Designing a minibinder against uroporphyrin-III C-methyltransferase

The target is bacterial uroporphyrin-III C-methyltransferase: MDIQIKRAYESADPADGYRILVDRLWPRGLTKEQVACDLWLKEIAPTTNLRKWFNHDHAKWAEFEQRYRDELSVNPGVKTLLDKAVEGKLTLLYGAHDTECNQAVVLRNYLLTQQ

The starting binder, our first reference, is: NRKILLQIILKVIAMLEKMSFDSVEDLLDEAREKLLDETDAAFPDEKEADEAFIVIQGVVNEFNKKNPDIKDPKEYLKEFKKFAIEFFSQ

In silico complex, binder last:
């Protein structure tokens, strides 16, 4: 499977394939045309309670990773993403500034284990 | 949908007016969460809720472009409320 992650604030590229926004919240300050996602899959994002608890706190990263994986294990949106990944390249869009410690990193790694 | 969108905005403003914020940035972060919750509650159809939220974000974006210098959260809410009322009165 070819799955990349990309910040929603980066320019869209035709090579991105199918573009999916995986945040619950729309990226601040961006228009629909700027995000250029083919799907806004809010239900795949961490739950509101988990997101607020994490609050981008690096000290909580390991626990966030595990709790988000636990949420993904029962999330029907995972099959939606896997079915799309069979059809071609996916690009998972996220808004967070931290390119290493965000939910899209966890989501991509999770999907790669589900082959 | 114009009246419903304005009602959502005014409801969220009323909630935010009861809170304290250190900056407009903190205010806007909380506003995005409350707006999403209120659009999801107001529109049973997911596509309609998403479109409503994106339209409201567009109004916020337009206000921010026209009013980049407001630094006080209470002043921001006051001015945005006037802007939103005018925007949806057209």
């Amino acid at each position: 499977m070819d799955i990349q992650i990309k910040r929603a604030y980066e320019s869209a590229d035709p090579a991105d394939g199918y573009r999916i926004l995986v945040d619950r919240l729309w990226p601040r300050g961006l228009t629909k045309e700027q995000v250029a996602c083919d799907l806004w899959l809010k239900e795949i994002a961490p739950t509101t309670n988990l997101r607020k608890w994490f609050n981008h706190d690096h000290a909580k990263w390991a626990e966030f990773e595990q709790r988000y994986r636990d949420e993904l294990s029962v999330n029907p949106g995972v099959k939606t993403l896997l079915d799309k990944a069979v059809e071609g390249k996916l690009t998972l869009l996220y808004g967070a500034h931290d390119t290493e410690c965000n939910q899209a990193v966890v989501l991509r790694n999770y999907l790669l284990t589900q082959q | 949908n114009r009246k419903i969108l304005l009602q959502i905005i005014l409801k969220v403003i009323a909630m935010l007016e009861k809170m304290s914020f250190d900056s407009v940035e903190d205010l806007l972060d909380e506003a995005r969460e409350k707006l999403l919750d209120e659009t999801d509650a107001a529109f049973p159809d997911e596509k309609e809720a998403d479109e409503a939220f994106i339209v409201i974000q567009g109004v916020v974006n337009e206000f921010n472009k026209k009013n980049p210098d407001i630094k006080d959260p209470k002043e921001y809410l006051k001015e945005f409320k006037k802007f939103a009322i005018e925007f949806f009165s057209q």

All structures and binding outcomes here are computed, not measured.

Is complex formation favoured or disfavoured by L28R/D29E in the binder's second helix?

Prediction: Disfavoured. In the reference, binder L28 grazes target R28 and binder D29 forms a salt bridge with it. The variant has no reliable pose. The new arginine may repel the target's, but the two replacements cannot be judged separately.

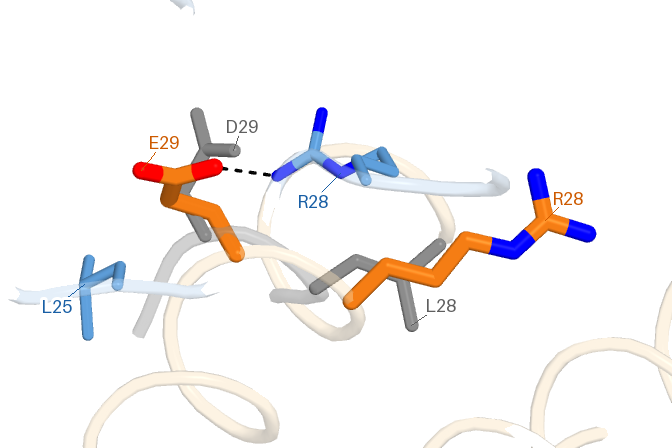
L28R/D29E beside target L25 and R28, with old side chains gray, new ones orange and target residues blue. Only one of the repeated predictions is pictured each time, with dashes for its possible hydrogen bonds; the discussion ignores those that don't recur across predictions.

Does E33Y/D40Q bring a gain in affinity?

Prediction: No, it reduces affinity. These second-helix acids pair with target R51 and K42 respectively, and binder E33 also rests against target L25. The variant cannot be placed with confidence, plausibly because both salt bridges are removed.

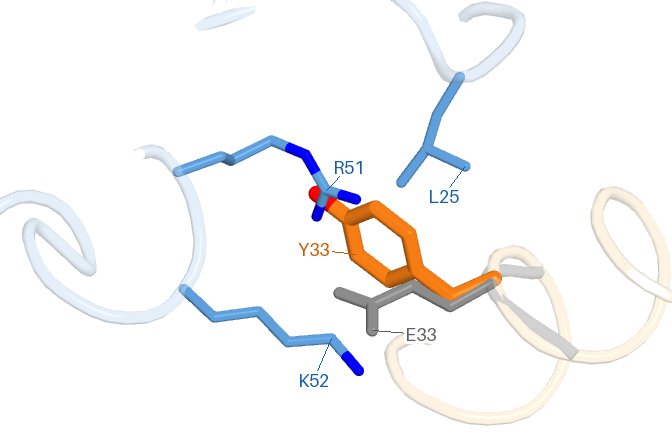
E33Y, overlaid on the reference pose, near target L25, R51 and K52.

Does D40W/E46Q weaken or strengthen association with the target?

Prediction: Weakens it. Neutralising binder E46, in the third helix, should ease repulsion from target E43. However, a bulky tryptophan cannot reproduce binder D40's salt bridge to target K42, which may be the greater cost. No dependable pose emerges to check this.

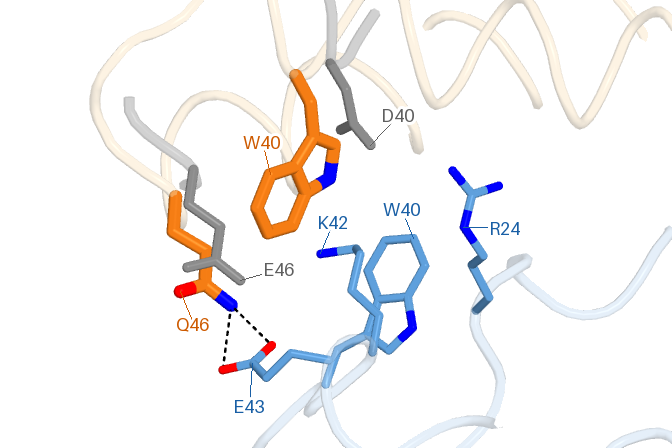
D40W/E46Q with target R24, W40, K42 and E43.

Is complex formation favoured or disfavoured by D29S/L36D?

Prediction: Disfavoured, and the binder's placement becomes uncertain. Serine gives up the salt bridge to target R28, while aspartate puts a charge where binder L36 lay against target R24 and L25. Either loss could matter.

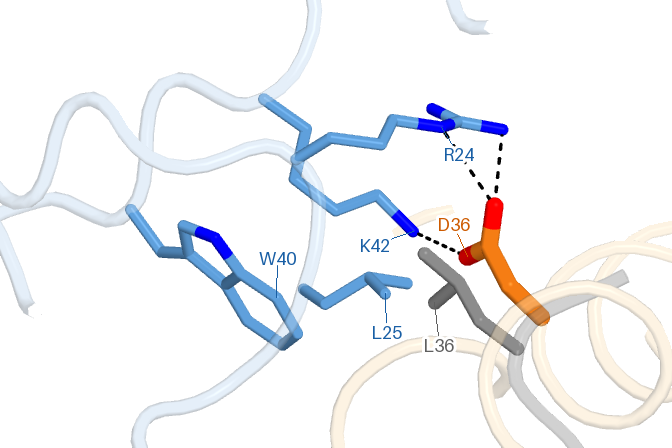
L36D among target R24, L25, W40 and K42.

Does D50N/I54M, in the third helix, raise affinity?

Prediction: No, affinity is about unchanged, and the reference stays. Binder N50 still touches target W40, with a hydrogen bond to target K42 replacing the salt bridge. Binder M54 keeps target W26 but loses W40. A new salt bridge from binder E30 to target K52 may offset such losses.

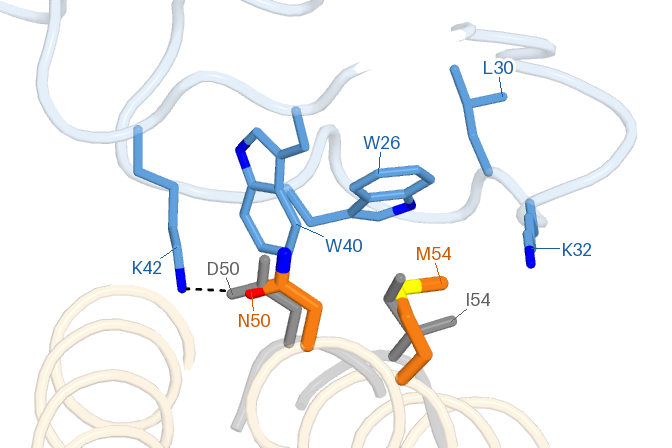
D50N/I54M with target W26, W40 and K42.

Does R32E/F53Y weaken or strengthen the association?

Prediction: Strengthens it, and this variant becomes the reference. Binder R32 lay against target L25 and R28 and hydrogen-bonded to the target W26 backbone. Glutamate instead forms a salt bridge with target R28. Binder Y53 keeps phenylalanine's contacts with target W26 and W40, and binder N61 gains a hydrogen bond to the target G29 backbone. Better charge matching is a likely explanation, though this step does not isolate it.

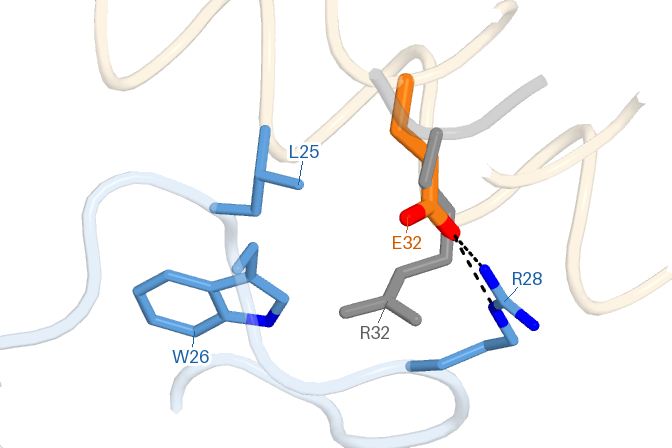
R32E beside target L25, W26 and R28.

Is complex formation favoured or disfavoured by E32Q/L36A?

Prediction: Disfavoured. Binder Q32 recovers the contacts arginine made there, but lacks the salt bridge to target R28. Binder A36 loses leucine's contact with target R24 and only brushes L25. Lost charge and lost bulk may both contribute.

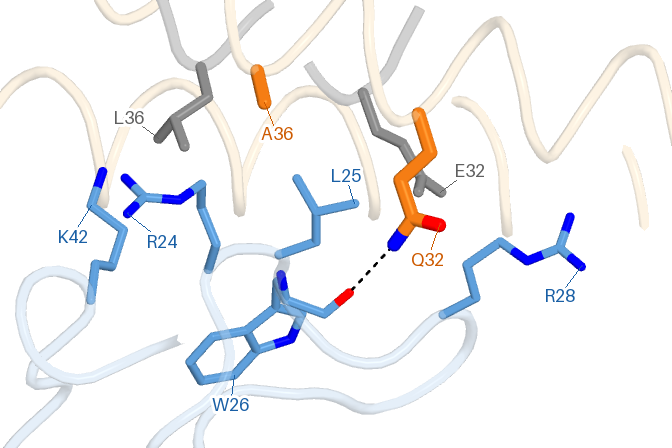
E32Q/L36A with target R24, L25, W26 and R28.

Does L28Q/E33G bring a gain in affinity?

Prediction: No, it greatly reduces affinity, and no trustworthy pose remains. In the reference, binder L28 leans on target R28, while binder E33 touches target L25 and pairs with R51. Glycine removes that acidic side chain and may also destabilise the second helix.

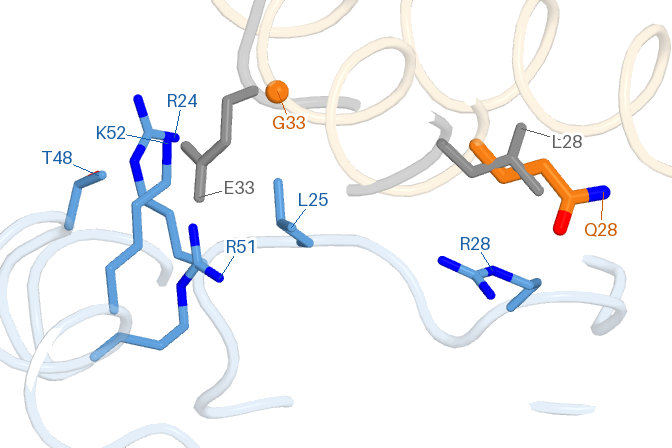
L28Q/E33G with target L25, R28 and R51.

Does Y53A/N61L weaken or strengthen the association?

Prediction: Does neither appreciably, so the reference stays. Binder A53 retains target W40 but loses W26, and binder L61 touches target G29 without the hydrogen bond. New contacts may compensate: binder L36, I54 and Q57 reach target W40, K32 and W26 respectively.

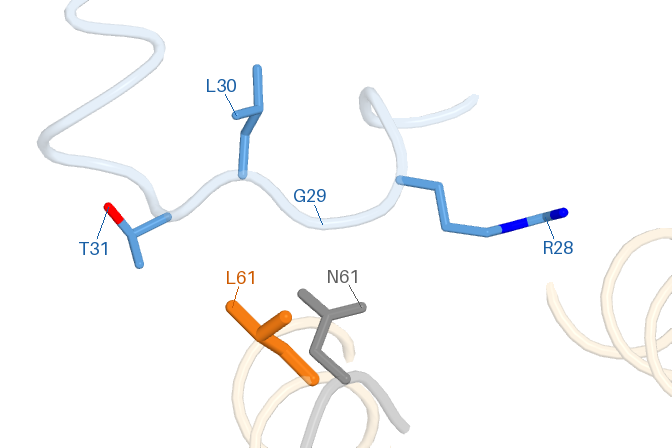
N61L beside target R28, G29, L30 and T31.

Is complex formation favoured or disfavoured by E33W/L36V?

Prediction: Disfavoured. Binder W33 spreads across target R24, L25, T48, R51 and K52, but gives up the salt bridge to R51. Binder V36 keeps target R24 and adds L25. Broader contact apparently need not make up for a charge pair on this basic surface.

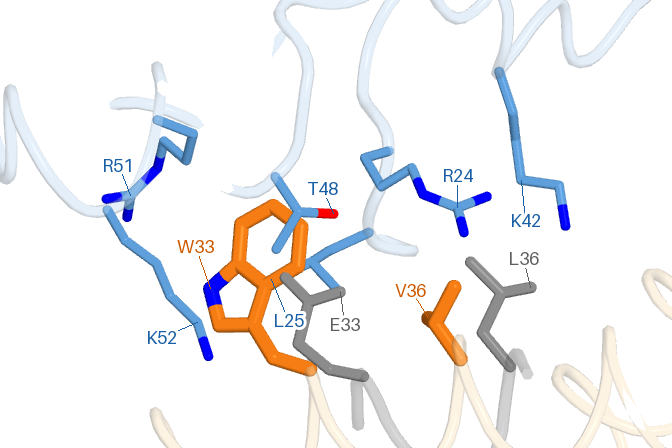
E33W/L36V among target R24, L25, T48, R51 and K52.

Does D29N/E32R raise affinity?

Prediction: No, affinity falls. Both binder acids formed salt bridges with target R28. Binder N29 now offers only a hydrogen bond, and binder R32, despite regaining its earlier contacts, brings a positive charge close to that arginine. This suggests target R28 prefers acidic neighbours.

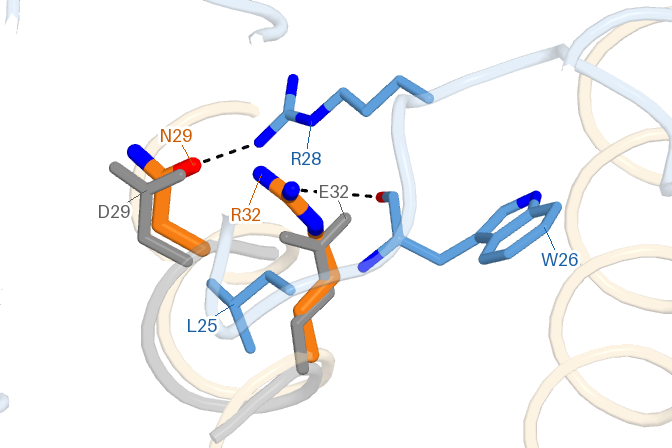
D29N/E32R beside target L25, W26 and R28.

Does L28I/E32R weaken or strengthen the association?

Prediction: Weakens it. Binder I28 touches target R28 as leucine did. Binder R32 again trades the salt bridge for contact with target L25, R28 and the W26 backbone, making the charge reversal the likelier cause.

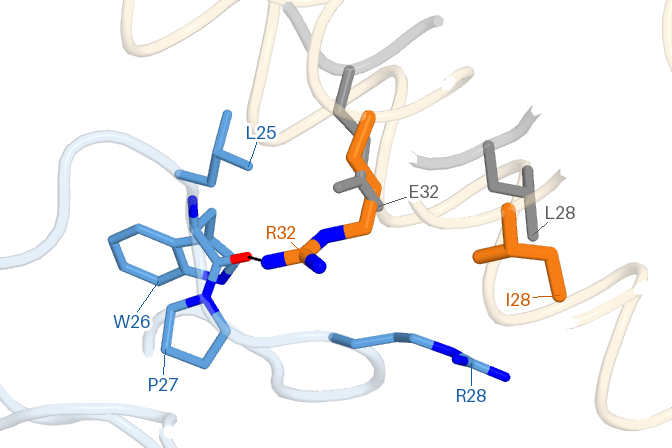
L28I/E32R with target L25, W26, P27 and R28.

Is complex formation favoured or disfavoured by A49K/D50Q?

Prediction: Favoured, and both replacements join the reference. Binder position 49 makes no lasting target contact before or after. Binder Q50 stays against target W40 and hydrogen-bonds to its backbone, perhaps thanks to its longer reach. Target K42 loses binder D50 as a partner but gains binder E46, and binder Q57 settles against target W26.

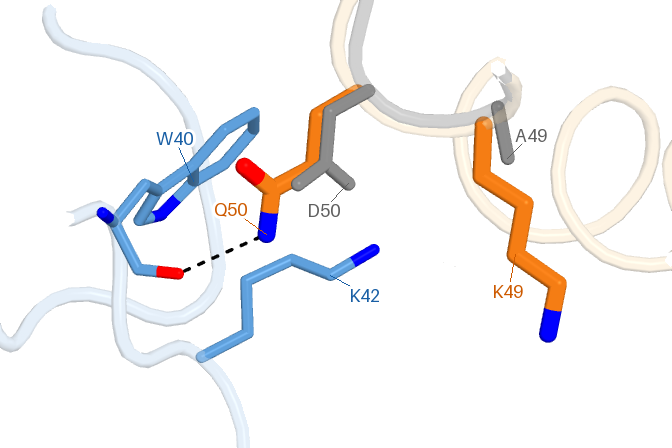
A49K/D50Q near target W40 and K42.

Does Q50H/I54V bring a gain in affinity?

Prediction: No, affinity drops sharply. Binder H50 touches target W40 without the backbone hydrogen bond, and the smaller binder V54 keeps target W26 but loses W40. Binder E46 also parts from target K42. Contacts gained along the second helix seem unable to compensate.

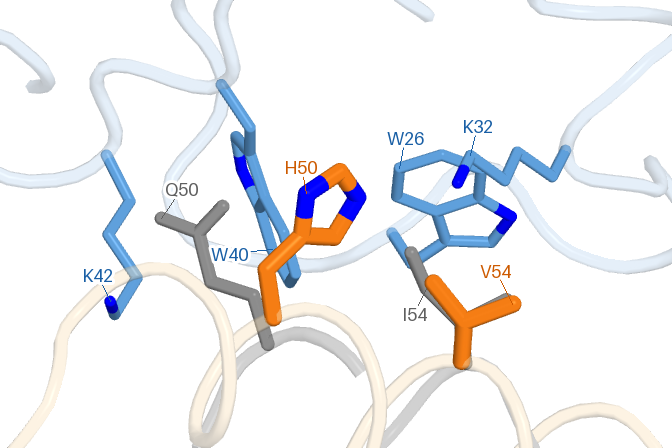
Q50H/I54V with target W26, K32, W40 and K42.

Does L28I/N61D weaken or strengthen the association?

Prediction: Strengthens it greatly, giving a new reference. Binder position 28 only skims target R28 with either side chain. Binder D61 keeps the hydrogen bond to the target G29 backbone and adds contact with target R28, whose charge may suit an acid, although no salt bridge appears between them. Meanwhile binder D29 switches from target R28 to R51. The contacts do not fully explain so large a gain.

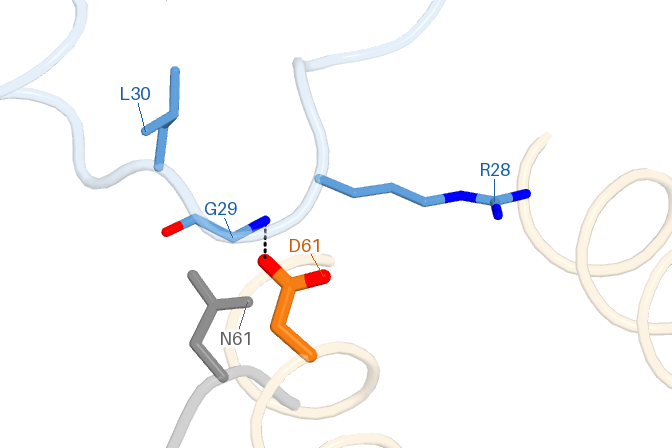
N61D beside target R28, G29 and L30.

Is complex formation favoured or disfavoured by E25W/L36M?

Prediction: Disfavoured. Binder E25, in the second helix, formed a salt bridge with target R28, whereas tryptophan merely grazes target R28 and N55. Binder M36 keeps target R24, L25 and K42 and adds W40, but binder E46 loses its pairing with K42. The lost charge pairs probably outweigh the added contact.

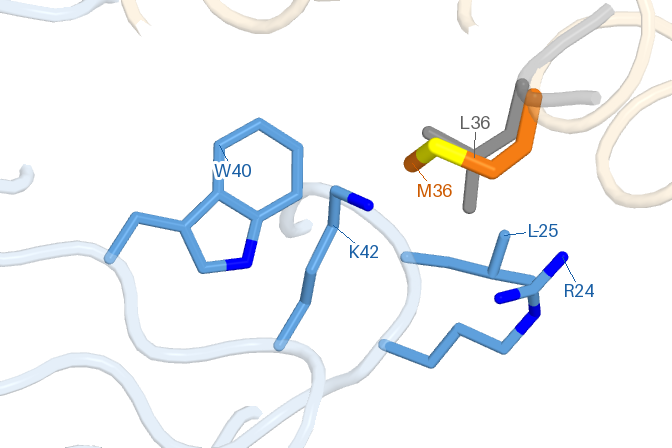
L36M among target R24, L25, W40 and K42.

Does Q50N/Q57M weaken or strengthen the association?

Prediction: Weakens it greatly. The shorter binder N50 hydrogen-bonds to target K42 instead of the W40 backbone, and binder M57 loses glutamine's steady contact with target W26. Binder E33 also loses contacts with target R24 and T48. Both steps that remove binder Q50 fare much worse, suggesting its backbone bond matters, though neither changes it alone.

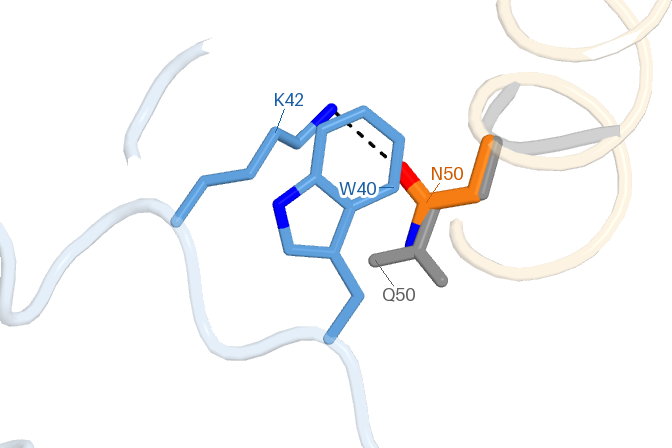
Q50N beside target W40 and K42.

The best design overall, predicted to bind far better than the start, carries L28I/R32E/A49K/D50Q/F53Y/N61D: NRKILLQIILKVIAMLEKMSFDSVEDLIDEAEEKLLDETDAAFPDEKEKQEAYIVIQGVVDEFNKKNPDIKDPKEYLKEFKKFAIEFFSQ

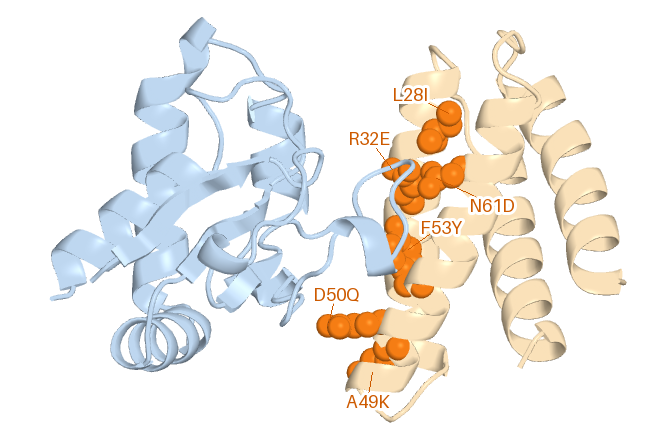
The final complex, with the target pale blue, the binder pale orange and side chains that differ from the start as orange spheres.

The predictions favour an acidic second helix facing the target's basic residues. Binder E25 and E32 pair with target R28, binder D29, E30 and E33 share target R51 and K52, binder E33 and D37 meet target R24, and binder D40 meets target K42. Among these acids, a leucine at binder position 36 provides nonpolar contact with target R24, L25 and K42.

On the third helix, they favour glutamine at binder position 50 to reach the target W40 backbone, binder I54 and Q57 against target W26, and aspartate at binder position 61 beside target R28 and G29. Binder E46 and E51 add salt bridges to target K42 and K32. Binder Y53 touches both target tryptophans, though its ring appears dispensable.

The predictions argue against putting positive charge near target R28, trading second-helix acids for aromatics or glycine, shrinking or charging binder L36, and swapping binder Q50 for histidine or asparagine. Because the replacements come in pairs, each single-position preference remains an inference.